# A nanobody interface with a bacterial PIN domain

The target was a bacterial PIN domain-containing protein.

Target sequence: MKFYAVIDTNVIVSALLKWNSVPGVVLQAVFNGFVVPVYNDEILNEYRNVLNRPKFGFSSELISETISQIESLGVMENALETVAEAMPDPKDIVFYSIALSHGKTAETHLVTGNVKHFPANPIVVTPRQMLDILCM

Starting nanobody, numbered sequentially rather than by an antibody scheme: QVQLQESGGGLVQAGGSLRLSCAASGSIDDDYVLGWYRQAPGKLRELVAAILPLGVIKYADSVKGRFTISRDNAKNTVYLQMNSLKAEDTAVYYCNAQRATPRGILNYWGQGTQVTVSS

Structure prediction before any mutation:
């Protein structure tokens, strides 16, 4: 059974900073095909912008390869579900909207370390919760 | 650089068992994701089983309960124990090792071993 997930950018950052970590397992589950990443162009652009921040020290090769793997292994969802709920950070709207939209066709989670930034919805999970789901 | 070599494939009757081995010719630490994939004629390659970091093990639904993936660090070897084999398990089986690093994603494949399950 494949799981679909919209992945918050900070989960990717945490994974790349430390391979042997819960976010690291989630990202590696994407690379191995256990988790199908769901995205649109806005989400991919945020990945590029955040991963390129100098404070992280990621090489351009690592960044481009990571994003290329997500693109090639994942699915593009272009339909945006309307989000009525107020959200503290406007950039999070697209992540939640895409997860809701793809959720109409397949079980889809939004994986984030900042669950409090999102509406109370069972599809919004921490990396630890996503790992628990993978192990069921 | 890691080189992977599968062995243990062959012809077996339905209901039988086989144990596949994948010997690595380089150091594989705990940060590698180790996996077995298979590809039947005319089909896409599919994941069978994987060992992820933190001791996480995942199986494809079609093999769960029948197959067991394991590793022996002393022998630098990954195993796939295949029990209760069915005709649909017929495929070329590939060993895979992946590791995400700060400089890129390392991805190594074996050359494959044929498993044929006869009725």
């Amino acid at each position: 059974m494949k799981f679909y997930a919209v992945i918050d950018t900070n989960v990717i950052v945490s994974a790349l900073l430390k391979w042997n970590s819960v976010p690291g397992v989630v990202l590696q589950a994407v690379f191995n095909g256990f988790v199908v990443p769901v995205y649109n162009d806005e989400i991919l652009n945020e990945y590029r912008n955040v991963l390129n921040r100098p404070k992280f020290g990621f090489s351009s090769e690592l960044i481009s390869e990571t994003i290329s793997q997500i693109e090639s292994l994942g699915v593009m969802e272009n339909a945006l579900e309307t989000v009525a709920e107020a959200m503290p950070d406007p950039k999070d709207i697209v992540f939640y909207s895409i997860a809701l939209s793809h959720g109409k066709t397949a079980e889809t989670h939004l994986v984030t370390g900042n669950v409090k930034h999102f509406p109370a919805n069972p599809i919004v999970v921490t990396p630890r919760q996503m790992l628990d789901i993978l192990c069921m | 650089q890691v080189q992977l070599q599968e062995s243990g494939g062959g012809l077996v009757q339905a209901g039988g068992s086989l144990r596949l081995s994948c010997a690595a010719s380089g150091s594989i630490d705990d940060d590698y994701v180790l996996g077995w994939y298979r590809q039947a004629p005319g089909k896409l390659r599919e994941l069978v089983a994987a060992i992820l970091p933190l001791g996480v093990i995942k199986y494809a639904d079609s093999v769960k309960g029948r197959f067991t993936i394991s590793r022996d660090n002393a022998k630098n070897t990954v195993y796939l124990q295949m029990n209760s084999l069915k005709a649909e398990d017929t495929a070329v089986y590939y060993c895979n090792a992946q590791r995400a690093t700060p400089r890129g994603i390392l991805n190594y494949w074996g050359q494959g071993t044929q498993v044929t399950v006869s009725s």

All structures and outcomes described here were computational predictions, untested by experiment.

## CDR2 and CDR3 against the target's helices

The first variant, L52T in CDR2, was predicted to weaken binding. The binder's Leu52 had rested on target Val25 and Ala29, and with threonine no reliable pose emerged. A shorter, more polar side chain probably covered this nonpolar spot less well.

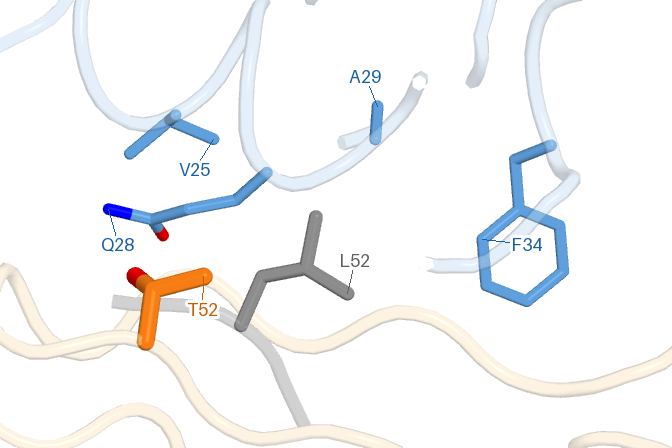
L52T beside target Val25, Gln28, Ala29 and Phe34, with the old side chain gray, the new one orange and target residues blue. The close-ups each come from a single predicted structure, whose polar contacts are dashed; the text follows the consensus of the predictions, so the two can differ.

The paired CDR2 swaps V56A and K58N were also disfavored by the calculation. Val56 had contacted target Val25, Leu131 and Cys135, while Lys58 lay against Phe34 and hydrogen-bonded to the Leu134 backbone. The variant could not be placed confidently. Both swaps shortened side chains, but their effects could not be separated.

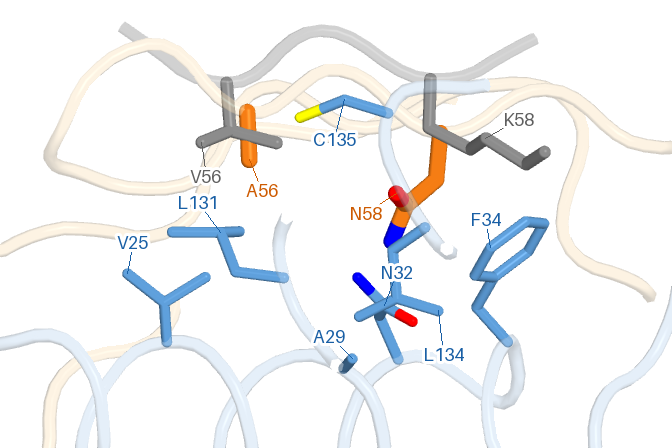
V56A and K58N with target Val25, Phe34, Leu131, Leu134 and Cys135.

Combining P53Y in CDR2 with I105H in CDR3 was computed to be unfavorable. Tyr53 kept proline's contact with target Gln28, added a backbone hydrogen bond to it, and traded Val25 for Trp19 and Asn20. His105 retained isoleucine's contacts with target Phe31 and Glu65 and hydrogen-bonded to Thr66. Elsewhere, binder Lys58 gained packing on Leu134 and binder Leu54 lost Asn20. The added hydrogen bonds brought no net benefit, and neither swap could be singled out.

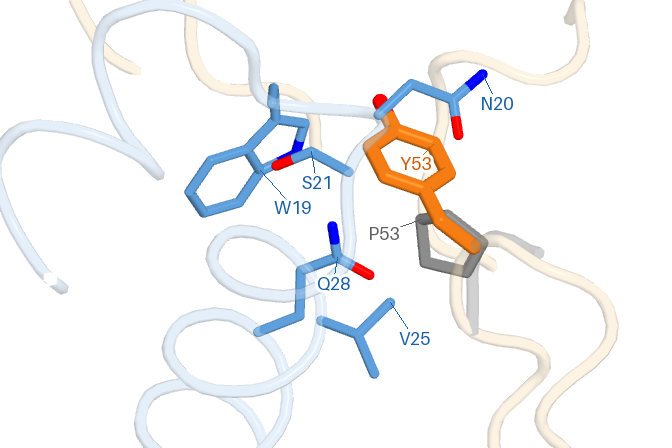
P53Y among target Trp19, Asn20, Ser21, Val25 and Gln28.

R103K in CDR3 left predicted binding essentially unchanged. Arginine had only grazed target Ser59, Glu61 and Leu62, and lysine grazed the first two. Keeping the charge at so peripheral a position apparently disturbed little.

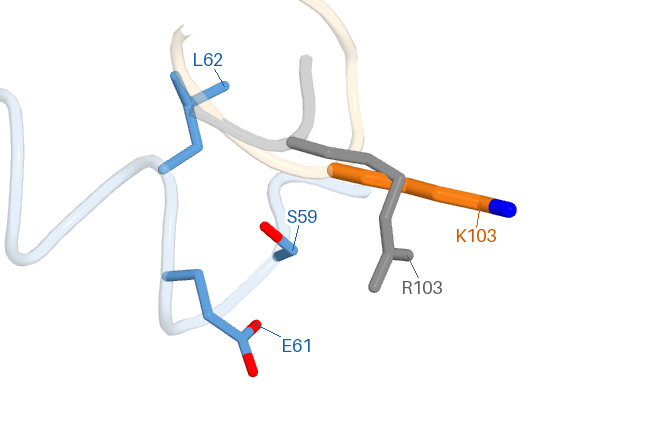
R103K near target Ser59, Glu61 and Leu62.

Back in CDR2, L52S was predicted to weaken binding greatly. No dependable pose remained to show what replaced leucine's packing on target Val25 and Ala29. Serine has one methyl group fewer than threonine and fared worse, suggesting that this position needed hydrophobic bulk.

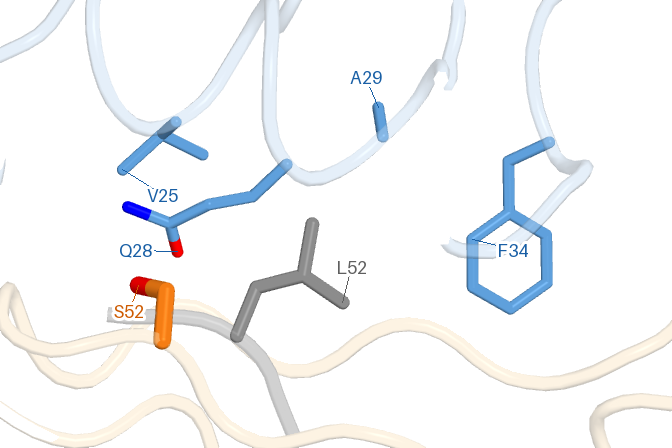
L52S beside target Val25, Gln28, Ala29 and Phe34.

The calculation strongly disfavored A100D together with I105Y, both in CDR3. Ala100 had sat against target Trp19, and Ile105 against Phe31 and Glu65. A charge beside the tryptophan or a bulky ring at position 105 might have been responsible, but the variant's placement was too uncertain to tell.

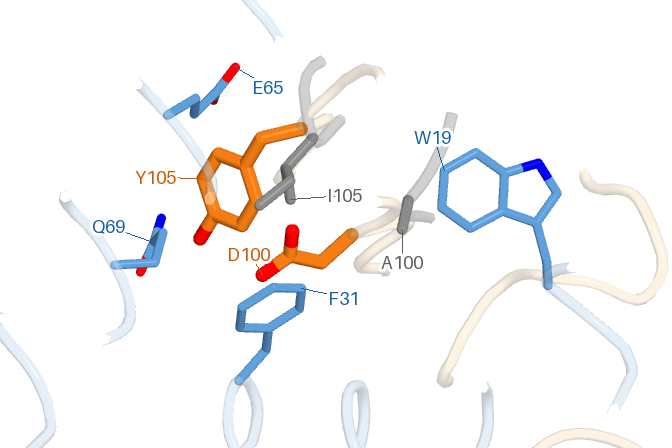
A100D and I105Y laid onto the earlier design's pose, with target Trp19, Phe31, Glu65 and Gln69.

## The CDR2 face and the CDR3 rim

K58L was predicted to strengthen binding, and this variant became the reference. Leucine gave up lysine's hydrogen bond to the backbone of target Leu134, but kept Phe34 and packed against Leu134 and Cys135. Although binder Val56 lost contact with Leu131, the hydrophobic patch seemed to suit a nonpolar side chain better than a charged one.

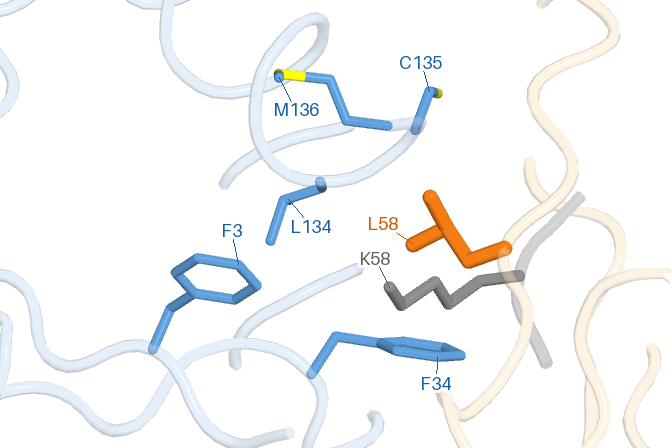
K58L with target Phe3, Phe34, Leu134, Cys135 and Met136.

On this new reference, L54F was computed to be unfavorable. The binder's Leu54 had nestled among target Asn20, Ser21, Val22 and Val25. Phenylalanine kept the others but lost Val22, perhaps because a flat ring fitted less closely than a branched chain.

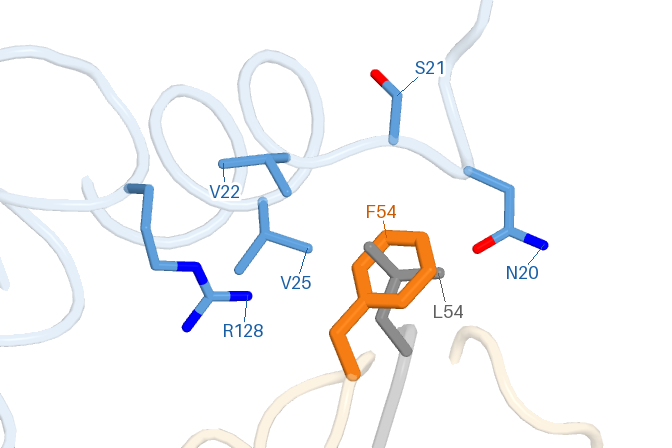
L54F near target Asn20, Ser21, Val22, Val25 and Arg128.

The calculation was indifferent to G104S in CDR3. Glycine had brushed target Glu65, and serine brushed Leu62 as well, while binder Arg103 gained a main-chain hydrogen bond with Leu62. These additions at the rim apparently counted for little.

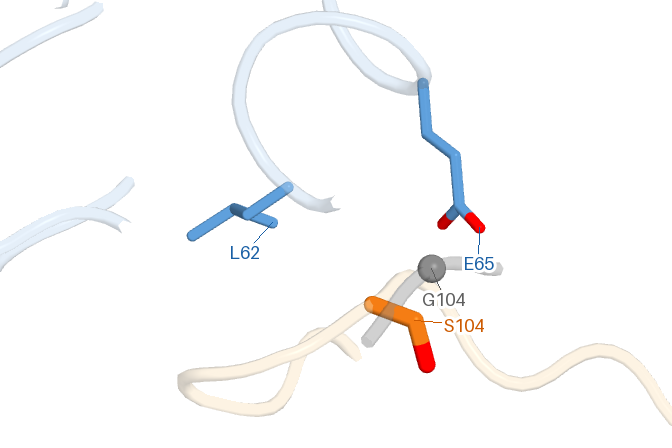
G104S beside target Leu62 and Glu65.

Together, L54I and L58F were predicted to weaken binding. Ile54 formed a backbone hydrogen bond to target Asn20 but lost Ser21 and Val22. Phe58 kept Phe34 and Leu134 and exchanged Cys135 for Ala29, which binder Leu52 no longer contacted. Both positions stayed hydrophobic, so shape probably mattered, though either swap could have caused the loss.

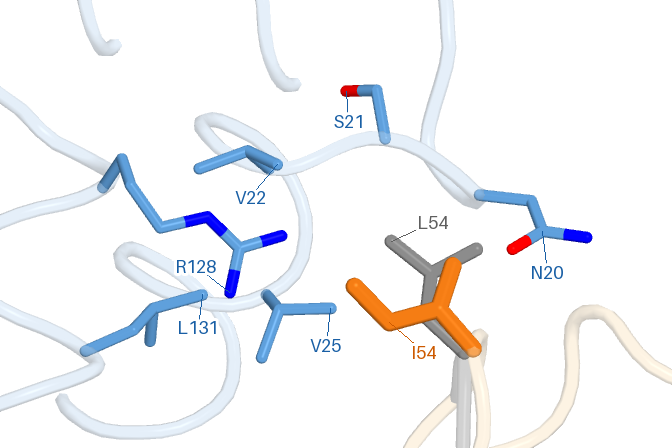
L54I with target Asn20, Ser21, Val22, Val25, Arg128 and Leu131.

R99L in CDR3 was strongly favored by the calculation and joined K58L in the reference. Neither arginine nor leucine made a persistent contact with the target in this comparison, so the contacts did not explain the gain. An effect on the loop's conformation was one possibility.

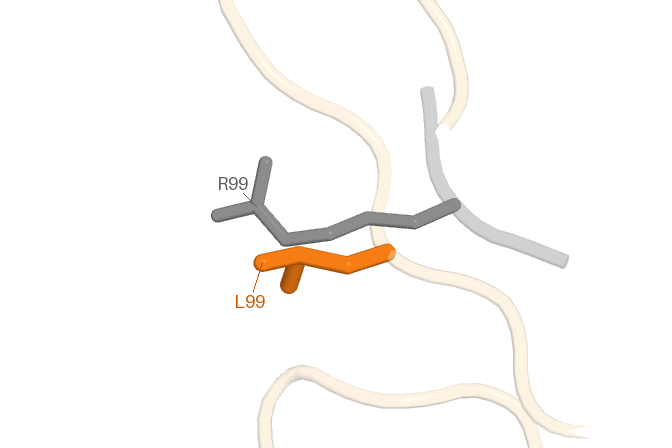
R99L, with no target residue close enough to be drawn.

## Around the target's Trp19 and Ser59 loops

P102R in CDR3 was computed to be unfavorable. Proline had lightly touched target Ser59 and Leu62, whereas Arg102 made a backbone hydrogen bond to Ser59. In this setting, that bond may not have repaid the loss of proline's rigidity.

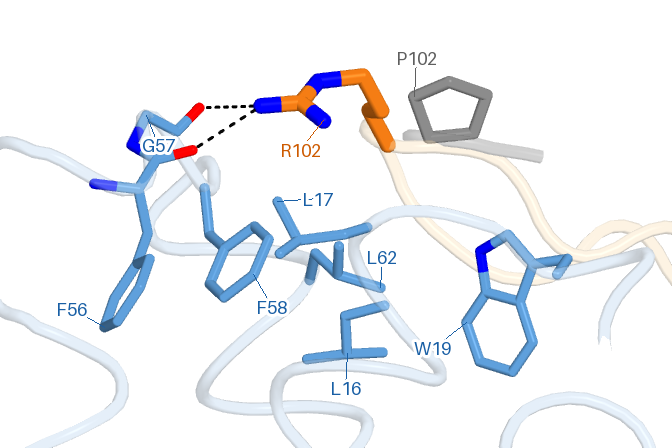
P102R near target Leu16, Leu17, Trp19, Phe56, Gly57, Phe58 and Leu62.

A large predicted weakening of binding followed L54G. Leucine's packing along target Asn20, Ser21, Val22 and Val25 shrank to a glancing contact with Asn20. Binder Pro53 also lost Val25, and binder Asp61 lost its packing on Met1. Removing the side chain presumably emptied the site and loosened the fit around it.

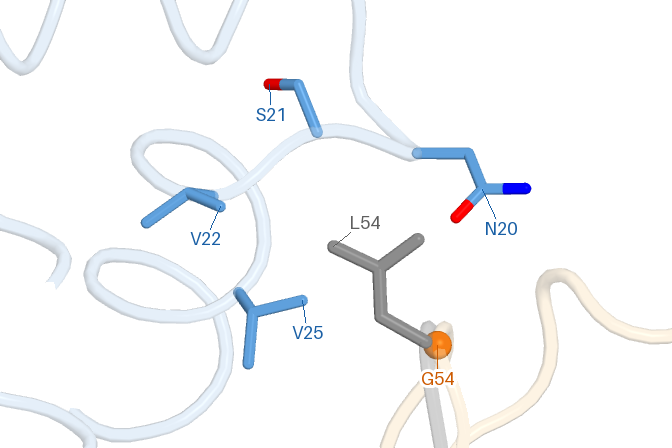
L54G beside target Asn20, Ser21, Val22 and Val25.

G104N made no appreciable difference to predicted binding. Glycine had skimmed target Leu62 and Glu65; asparagine lay against Glu61 instead, and binder Arg103 gained a backbone hydrogen bond to Ser59. As with serine, the position appeared tolerant of a small polar residue.

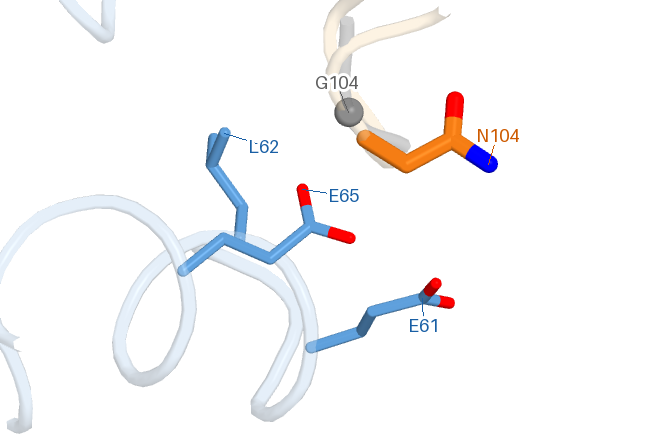
G104N with target Glu61, Leu62 and Glu65.

Q98L combined with P102R was predicted to strengthen binding, and both CDR3 swaps were kept. Gln98 had hydrogen-bonded to target Asn32, whereas Leu98 packed against the aromatic Trp19 and Phe31. Arg102 replaced proline's faint contacts with packing on target Phe58 and backbone hydrogen bonding to Ser59.

The changes spread through the binder. In CDR1, Asp31 gained a backbone hydrogen bond to target Trp19, and Val33 packed against the same residue. Framework Tyr37 went from hydrogen-bonding with Asn32 to packing on it, while Ala50 lost target Phe34 and Leu52 lost Val25. Because P102R alone had been disfavored on the same reference, Leu98 probably made the difference, either directly or by helping Arg102 settle. Q98L was never tried alone.

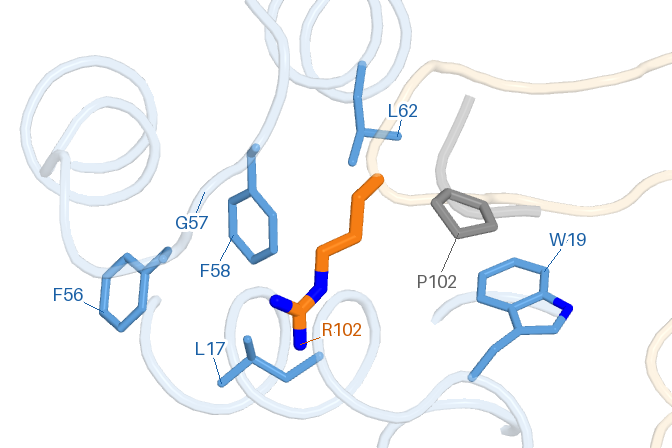
P102R with target Leu17, Trp19, Phe56, Gly57, Phe58 and Leu62.

## The interface as a whole

The best design carried K58L, Q98L, R99L and P102R. It was predicted to bind much more strongly than the starting nanobody, with a confidently modelled interface in which Leu99 now also rested on target Trp19.

Final nanobody: QVQLQESGGGLVQAGGSLRLSCAASGSIDDDYVLGWYRQAPGKLRELVAAILPLGVILYADSVKGRFTISRDNAKNTVYLQMNSLKAEDTAVYYCNALLATRRGILNYWGQGTQVTVSS

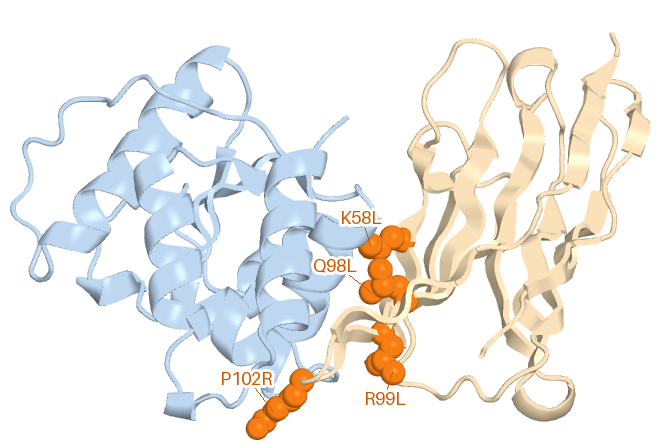
The final complex, with the target pale blue, the binder pale orange and side chains that differ from the start as orange spheres.

The predictions favored nonpolar packing in two regions. In CDR2, they preferred leucine at position 52 near target Gln28, at 54 against Asn20 to Val22 and Val25, and at 58 against Phe34 and Leu134, with Val56 retained between them. In CDR3, the favored design gathered Leu98, Leu99 and Ala100 around target Trp19, with Leu98 and Ile105 on Phe31. Arg102 was favored only alongside Leu98, while positions 103 and 104 tolerated the polar swaps tried.

The calculation argued against small polar residues at binder position 52 and against glycine or phenylalanine at 54. Combined swaps that shortened 56 and 58, or placed rings at 105, also fared poorly, although individual causes remained unresolved. Extra hydrogen bonds were no dependable guide: the predictions most consistently favored well-fitted aliphatic side chains on the target's hydrophobic patches.